# A minibinder for 2-C-methyl-D-erythritol 4-phosphate cytidylyltransferase

The surface covered in this design problem is built from helices and their adjoining loops, and it presents a mixture of charged and nonpolar side chains. It belongs to 2-C-methyl-D-erythritol 4-phosphate cytidylyltransferase from Mycoplasmatota, an enzyme that helps make isoprenoid precursors.

The target sequence is: MYSALIVAAGGGTRMHLSYNKIFCEIRGKAMLLYSVDAFRADPEFDEIVIVHAPNEATEVKKLLGDRDVRLVPGGASRQESVRNGLEAINNPIVFIHDAARPNLRQADLDKLKAHLTDAPALVLGVKSKDTLKTVENGVISGSVDREKTYSIQTPQVFPTERIRLAHALCAGAPIPYTDDTTVYTAGLGEPVTLVEGDYGNIKVTTMSDLVLLEDIL

The starting binder, a helical protein of 88 residues, is: SVEEILNRFINLHKKGIFTEVQLAYAIYLVLGLLAEENKDDPKVQEKYKKAKKEYKKLKKSDEKNLKRNLKKFFKALKELYEEAKKAQ

Structure prediction before any mutation:
Amino acid sequence: MYSALIVAAGGGTRMHLSYNKIFCEIRGKAMLLYSVDAFRADPEFDEIVIVHAPNEATEVKKLLGDRDVRLVPGGASRQESVRNGLEAINNPIVFIHDAARPNLRQADLDKLKAHLTDAPALVLGVKSKDTLKTVENGVISGSVDREKTYSIQTPQVFPTERIRLAHALCAGAPIPYTDDTTVYTAGLGEPVTLVEGDYGNIKVTTMSDLVLLEDIL
Amino acid sequence: SVEEILNRFINLHKKGIFTEVQLAYAIYLVLGLLAEENKDDPKVQEKYKKAKKEYKKLKKSDEKNLKRNLKKFFKALKELYEEAKKAQ
């Protein structure tokens, strides 16, 4: 049995919203609920924890209705929010997922589960469709080896005790880490295995992402 | 070293980055590594088993019992640390 930790504590600042983007509706359904229901539909997930912005507990509860989901208030950063949520996890393996990725599919979960027999820590990722360059002072400074460079998605999957230890060891970092694979490698020095993701597993960062999702959800 | 890590955790608590519960839990995780290094030492394993028991009680705490159970957990952690140091 697995646990899901859904990270929902971020704001909608890039979308210029007065409220958290996870409440935006796609096909009449709040973005958060797509991620929640993707895990609820999988019988191997018997524990779902949502980390929410501290001031949004009532709104998140209202949205969830009678769904069997536990709520944990987040912190000042994504790293702190995940650390808080991990305290509530009871299963040996946790899938950490961004609420802003509402198009998580069963096939993505199945690929991750299949790879757990080979490696303890996993992440979904895809190669960039575009040529990648480094830039310094507004001028292109170099090329990136596209064959070795992946855009990292969620879920990110870890042994619960190991990722908890990694977060404890990384606490108080001067610049908070933005994903859990980086926390895991920085804290423990242990590898994370890439699993080929789906280009449709997009993170909602702009209003145009919402428009795209209306067609594919 | 373990001492350096534990001192860093205490400092994070003093800075308000860790709550008291988060501090205790971070210490527990690190002391679990010491217990694994000493898995053939029955006294260390006895203290680790006690710390695990107190952690389970802490997780089940309501508002009334949280402070008391946290105090018991810290006591178990201190005893585990002292026993593991003797084993080194």

All structures and binding effects described here are computed, and none has been measured. Each step introduces one or more mutations into the template, the best design so far, and compares the variant with it. The first template is the starting binder, which cannot be placed on the target with any certainty.

## The binder's helices and the edge of the site

In step 1, p.Arg8Phe/p.Tyr25Phe/p.Lys59Gln is predicted to be unfavorable for binding. The mutations fall in the binder's first, second and third helices, respectively, and remove two positive charges and a hydroxyl group. Neither template nor variant has a dependable binding position, so contacts cannot explain the difference. The starting binder remains the template.

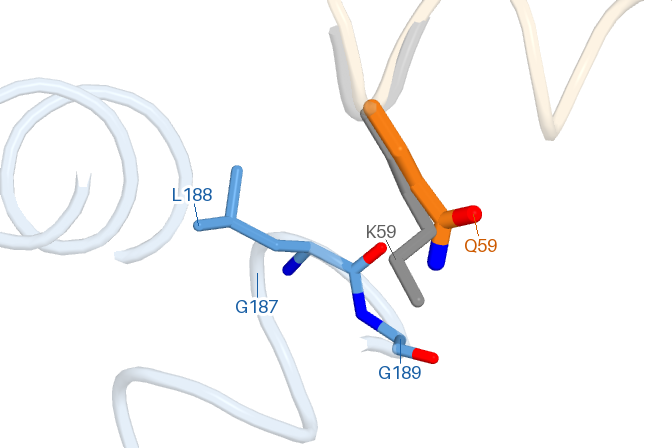
The p.Lys59Gln site near target Gly187, Leu188 and Gly189, with the old binder laid onto the new pose; in the close-ups, old side chains are gray, new ones orange and target residues blue. In every panel, a dashed line is a polar contact in that particular model; a bond that most other predictions lack is treated as absent in the text.

In step 2, the modelled interaction of the p.Leu12Lys variant gains strength over that of the template. The design with leucine at this first-helix position has no well-defined docking, whereas the new lysine hydrogen-bonds to the backbone of target Leu169 and Ala171. Here a target helix ends and gives way to a loop. Such helix ends expose carbonyl oxygens and carry a partial negative charge, which plausibly suits the lysine's ammonium group. The variant becomes the template.

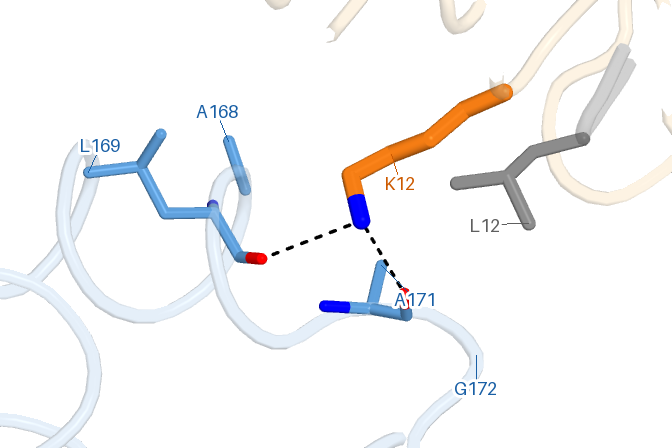
The p.Leu12Lys mutation beside target Ala168, Leu169, Ala171 and Gly172.

Introducing p.Lys12Gln in step 3 sharply lowers the binder's predicted affinity. The template's backbone hydrogen bonds to target Leu169 and Ala171 give way to a complex with no reliable arrangement. Glutamine can also donate hydrogen bonds, but it is shorter and uncharged, so the site appears to need reach, positive charge or both. Lys12 stays.

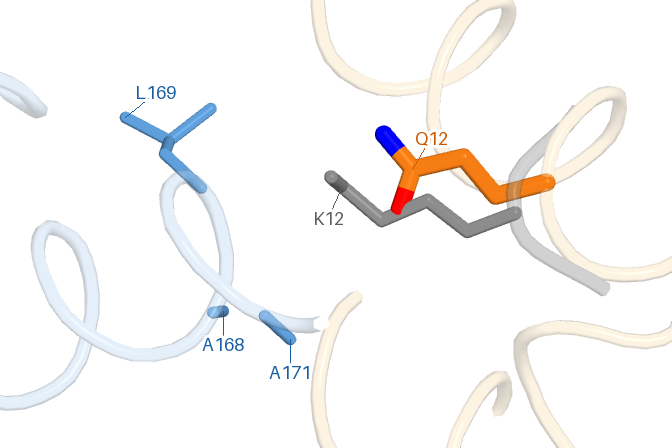
The p.Lys12Gln variant laid onto the template's pose, near target Ala168, Leu169 and Ala171.

Step 4 evaluates p.Lys12Met/p.Leu29Arg, and the result is expected to be a far looser binder than the template. Methionine approaches lysine in length but cannot donate its hydrogen bonds. In the second helix, binder Leu29 rests against target Arg164, and an arginine there could bring like charges together. The variant has no trustworthy placement, either mutation may be responsible, and both are discarded.

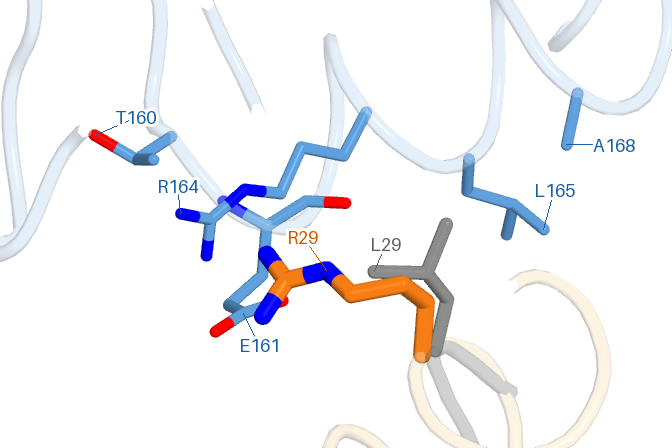
The p.Leu29Arg site, with the variant laid onto the template's pose, near target Glu161, Arg164, Leu165 and Ala168.

The p.Ile5Thr/p.Lys12Met/p.Phe18Ile variant of step 5 is predicted to bind much worse and is dropped. In the template, Ile5 of the first helix grazes target Leu169, and Phe18, in the following loop, lies against target Ala168 and Ala171. The variant shrinks both side chains, removes the lysine and again fails to dock convincingly. The effects cannot be separated, but every variant lacking Lys12 so far has also lacked a defined binding position.

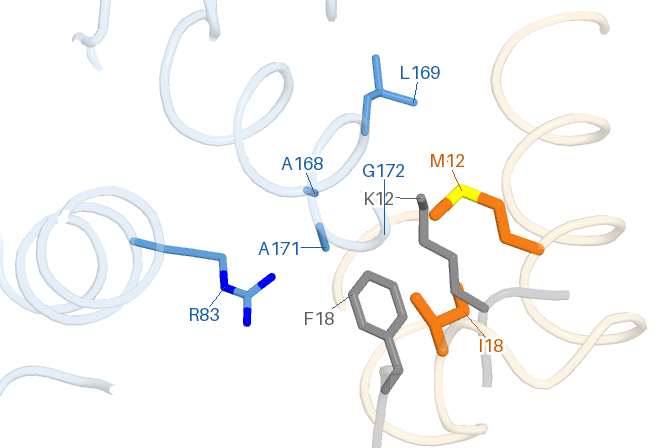
The p.Lys12Met and p.Phe18Ile mutations, with target Arg83, Ala168, Leu169, Ala171 and Gly172.

## The flank at target Arg83 and Glu87

In step 6, p.Asp62Gly is approximately neutral for predicted binding. This binder loop position makes no lasting contact with the target as either aspartate or glycine, which probably explains its tolerance. Binder Phe18 picks up a contact with target Arg83 without a clear benefit overall, and the template is unchanged.

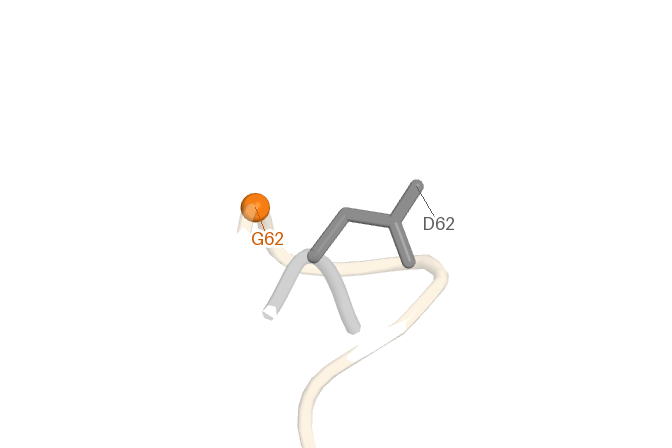
The p.Asp62Gly mutation, with no target residue near enough to be drawn.

In step 7, the computed interaction of the p.Gln22Glu variant loses strength against the template. Gln22, in the binder's second helix, only brushes target Arg83, while the glutamate forms a salt bridge with it. Farther along that helix, however, binder Leu33 loses its contact with target Leu165. An exposed ion pair must compete with water, and this one may not repay the lost nonpolar packing. Gln22 is retained.

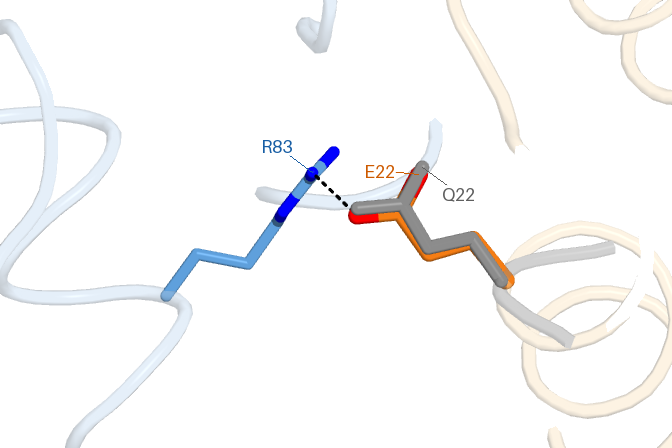
The p.Gln22Glu mutation next to target Arg83.

Introducing p.Tyr55Thr in step 8 lowers the expected affinity. Tyr55, in the binder's third helix, makes only marginal contact with target Glu87, yet with threonine the binder's placement becomes uncertain. So faint a contact hardly accounts for the result. The aromatic ring may help support the binder's own structure, and it stays in the template.

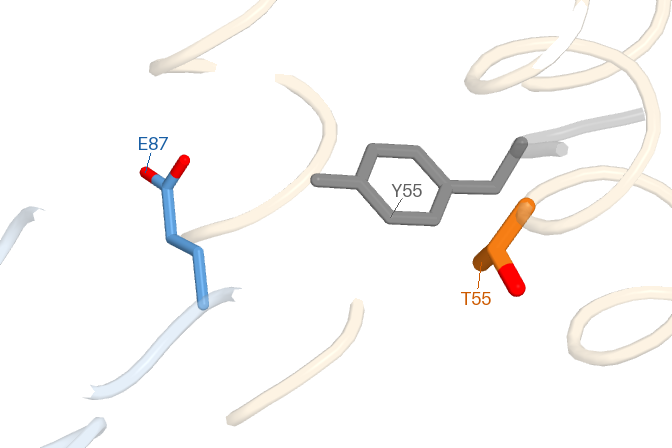
The p.Tyr55Thr mutation near target Glu87.

## The face at target Leu165 and Leu169

Step 9 evaluates p.Val30Ala, which yields a binder predicted to be tighter than the template. Both side chains at this second-helix position just skim target Leu165, and binder Tyr25 loses its contact with target Glu87, so the contacts offer no clear explanation. Alanine favors a helix more than the β-branched valine does, and its small size may let the surfaces settle together. The mutation is carried forward.

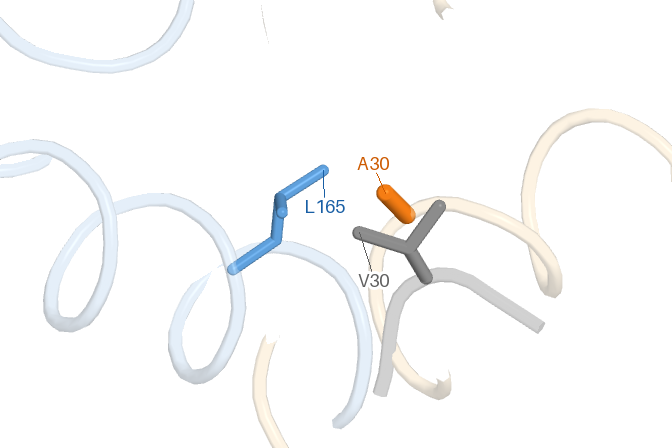
The p.Val30Ala mutation facing target Leu165.

The p.Ile5Tyr/p.Arg8Lys/p.Glu20Asp variant of step 10 is modelled to bind better and becomes the template. Binder Ile5 by now lies against target Leu169, and the larger tyrosine covers both Leu165 and Leu169. Position 8 keeps its charge and its glancing contact with Leu169, while position 20, in the second helix, stays clear of the target. Binder Tyr25 also regains its contact with target Glu87. Wider coverage of the target's leucines is an attractive explanation, although this step does not isolate it.

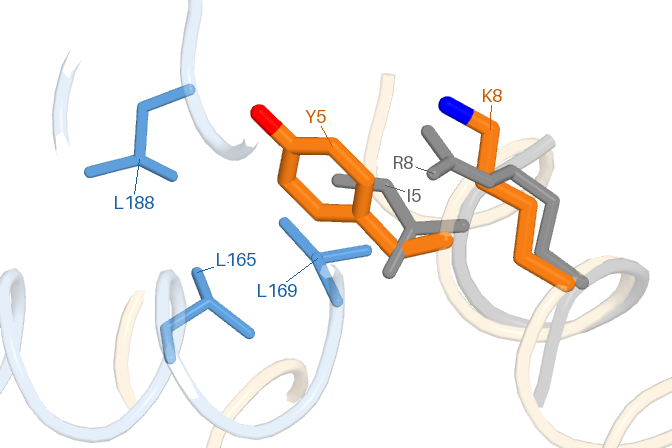
The p.Ile5Tyr and p.Arg8Lys mutations, with target Leu165, Leu169 and Leu188.

In step 11, p.Ser1Arg/p.Lys15Glu is favorable for computed binding. Neither the binder's N-terminal residue nor position 15 of its first helix holds a persistent target contact, before or after mutation. Elsewhere, binder Tyr5 extends its packing to target Leu188, and binder Tyr25 again parts from target Glu87. The benefit may be indirect, perhaps a small adjustment in how the first helix sits. Both mutations are kept.

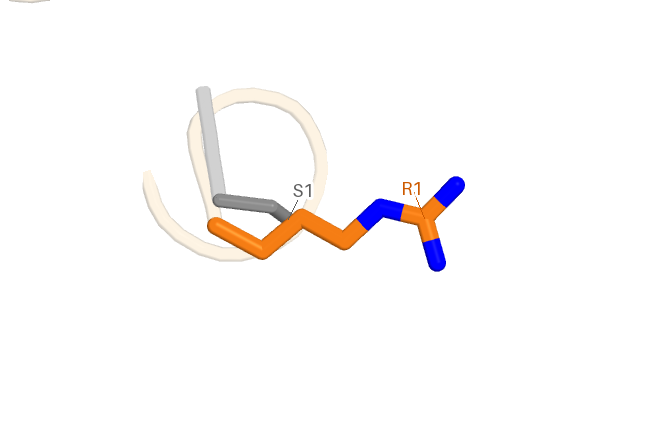
The p.Ser1Arg mutation, with no target residue within drawing range.

In step 12, the predicted interaction of the p.Phe9Leu/p.Tyr25Thr variant gains strength over the template, although both side chains become smaller. In the first helix, Phe9 covers target Leu165, Ala168 and Leu169, and leucine retains only Ala168 and Leu169. Binder Tyr25 hydrogen-bonds to target Arg164, which threonine scarcely reaches.

The gains appear at other binder positions. Tyr5 now hydrogen-bonds to the backbone of target Leu188, Lys8 settles against target Leu169, and Phe18 meets target Arg83. Removing bulk may allow a closer overall fit, though neither mutation can be credited separately. This variant is the new template.

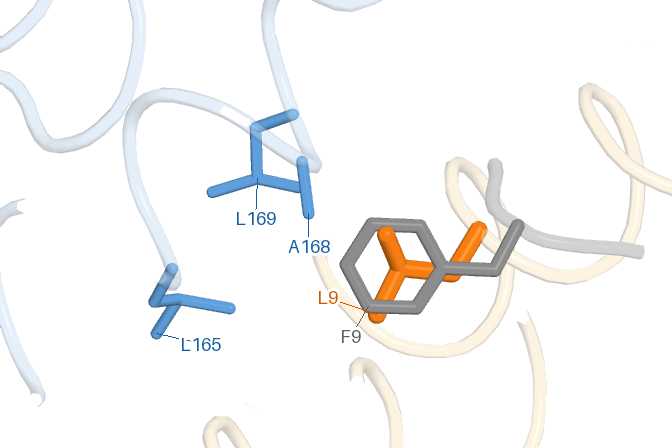
The p.Phe9Leu mutation against target Leu165, Ala168 and Leu169.

Introducing p.Tyr5Lys in step 13 greatly lowers the modelled affinity. The tyrosine lies across target Leu165, Leu169 and Leu188 and hydrogen-bonds to the Leu188 backbone, whereas lysine makes no stable contact. The binder shifts, separating its Leu33 from target Arg162 and breaking the hydrogen bond that its Tyr55 makes with target Arg164 in the current template. A flexible, charged side chain seems a poor replacement for a ring on this hydrophobic patch. This single mutation shows the importance of Tyr5, which is retained.

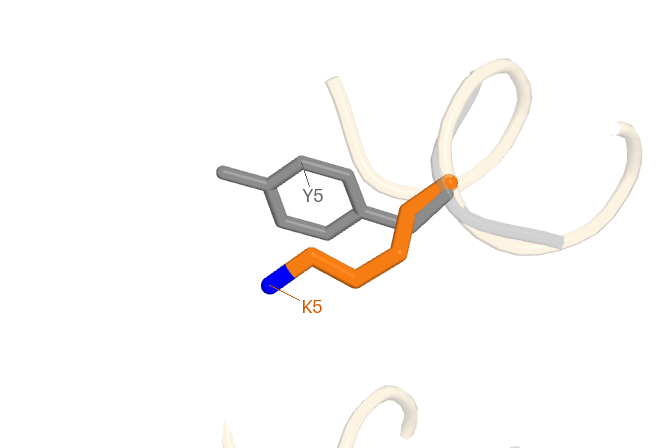
The p.Tyr5Lys mutation, with the old binder laid onto the new pose and no target residue close enough to be drawn.

## The charged border at target Glu161, Arg162 and Arg164

Step 14 evaluates p.Leu29Thr/p.Lys59Arg, and the resulting binder is predicted to be far looser than the template. Binder Leu29 fits against target Glu161, Arg164 and Leu165, but the shorter threonine no longer reaches Arg164. At position 59, lysine lightly contacts target Glu87 and Asn90, and arginine keeps only the brush with Glu87. The hydrogen bond from binder Tyr55 to Arg164 also disappears. Losing hold of this arginine is a plausible cause, since its hydrocarbon stem offers packing and its tip offers hydrogen bonds. Neither mutation is adopted.

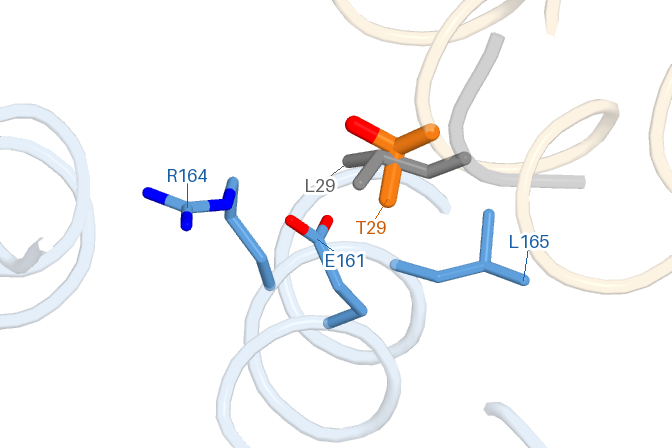
The p.Leu29Thr mutation beside target Glu161, Arg164 and Leu165.

The p.Arg1Tyr/p.Tyr55Glu variant of step 15 is expected to bind worse and is set aside. In the current template, Arg1 forms a salt bridge with target Glu190, and tyrosine offers no contact in its place. Glu55 turns the hydrogen bond with target Arg164 into a salt bridge, and binder Lys59 gains a hydrogen bond to the backbone of target Glu87, but binder Leu33 loses target Arg162. As in step 7, a new ion pair accompanies lost packing at Leu33, although here the loss of Arg1 may contribute too.

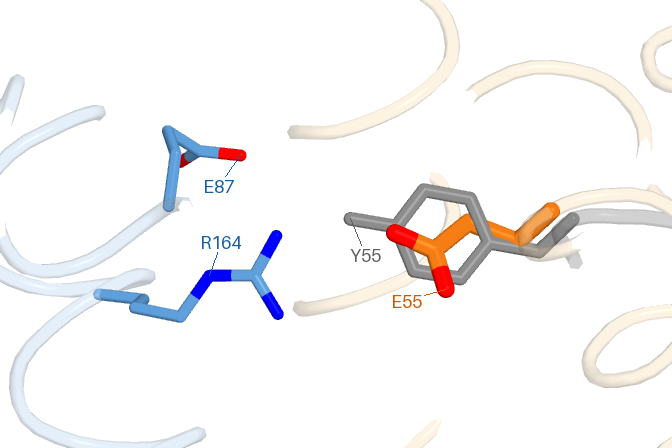
The p.Tyr55Glu mutation with target Glu87 and Arg164.

In step 16, p.Tyr5Asp/p.Leu29Glu/p.Leu33Phe is strongly unfavorable for predicted binding. Asp5 keeps only the contact with target Leu169, giving up Leu165, Leu188 and the backbone hydrogen bond. Glu29 still lies against target Glu161 and Arg164 and forms a salt bridge with the arginine, but it too loses Leu165. Phe33, like the leucine it replaces, contacts target Arg162 and Leu165.

Binder Gln22 and Lys59 gain hydrogen bonds to target Glu87 and Asn90, respectively, while binder Tyr55 loses its bond to Arg164. The new polar contacts apparently cannot make up for uncovering the target's leucines, and the effect of Phe33 alone remains unknown. The template stands.

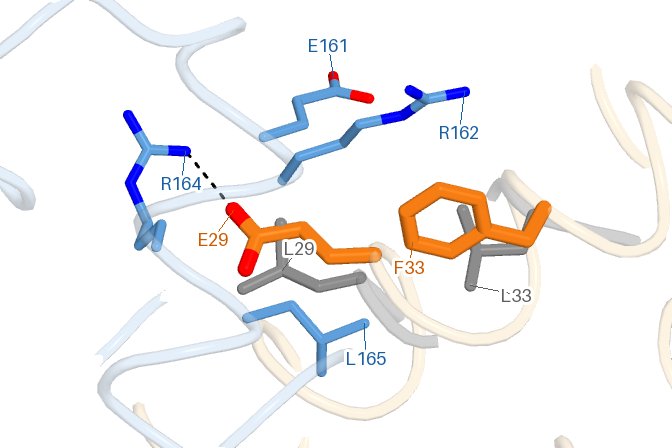
The p.Leu29Glu and p.Leu33Phe mutations, with target Glu161, Arg162, Arg164 and Leu165.

## The interface as a whole

The best design is the template from step 12, carrying p.Ser1Arg/p.Ile5Tyr/p.Arg8Lys/p.Phe9Leu/p.Leu12Lys/p.Lys15Glu/p.Glu20Asp/p.Tyr25Thr/p.Val30Ala. It is predicted to bind far better than the starting binder, and its interface is modelled with confidence.

Its sequence is: RVEEYLNKLINKHKEGIFTDVQLATAIYLALGLLAEENKDDPKVQEKYKKAKKEYKKLKKSDEKNLKRNLKKFFKALKELYEEAKKAQ

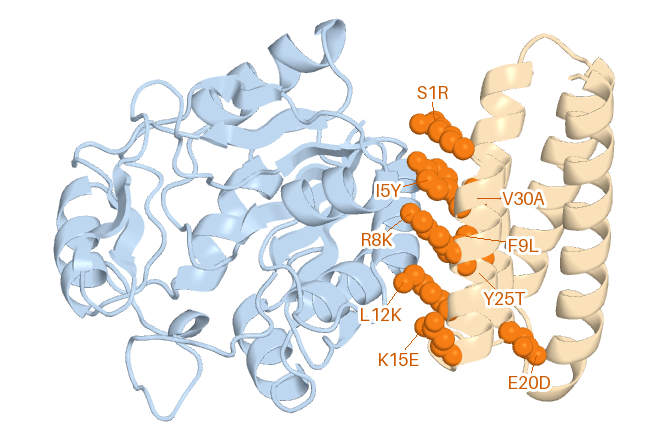
The final complex, with the target in pale blue, the binder in pale orange and the side chains that differ from the start as orange spheres.

The predictions favor a binder that covers the target's Leu165, Ala168, Leu169 and Leu188 and bonds to the exposed backbone nearby. The clearest requirements are at binder positions 12 and 5. Position 12 calls for lysine, a long, positively charged donor that reaches the backbone of target Leu169 and Ala171. Position 5 favors tyrosine, whose ring can span the leucines while it hydrogen-bonds to the Leu188 backbone.

Around these anchors, the favored design uses nonpolar side chains of moderate size. Binder Leu9 and the stem of Lys8 meet target Leu169, and Leu29, Leu33 and the small Ala30 surround target Leu165. In the binder's loop, Ile17 and Phe18 cover target Ala171, with Phe18 also reaching Ala168 and Arg83. Polar contacts complete the rim: binder Tyr55 with target Arg164, binder Arg1 with target Glu190, and binder Glu36 with target Arg162, the last untested by mutation.

The predictions argue against replacing Lys12 with a neutral residue, putting a charge at position 5 or shrinking Tyr55. Polar replacements for Leu29 also fare poorly, though they appear only alongside other mutations. Above all, added salt bridges are not favored when they come at the cost of packing against the target's central helix.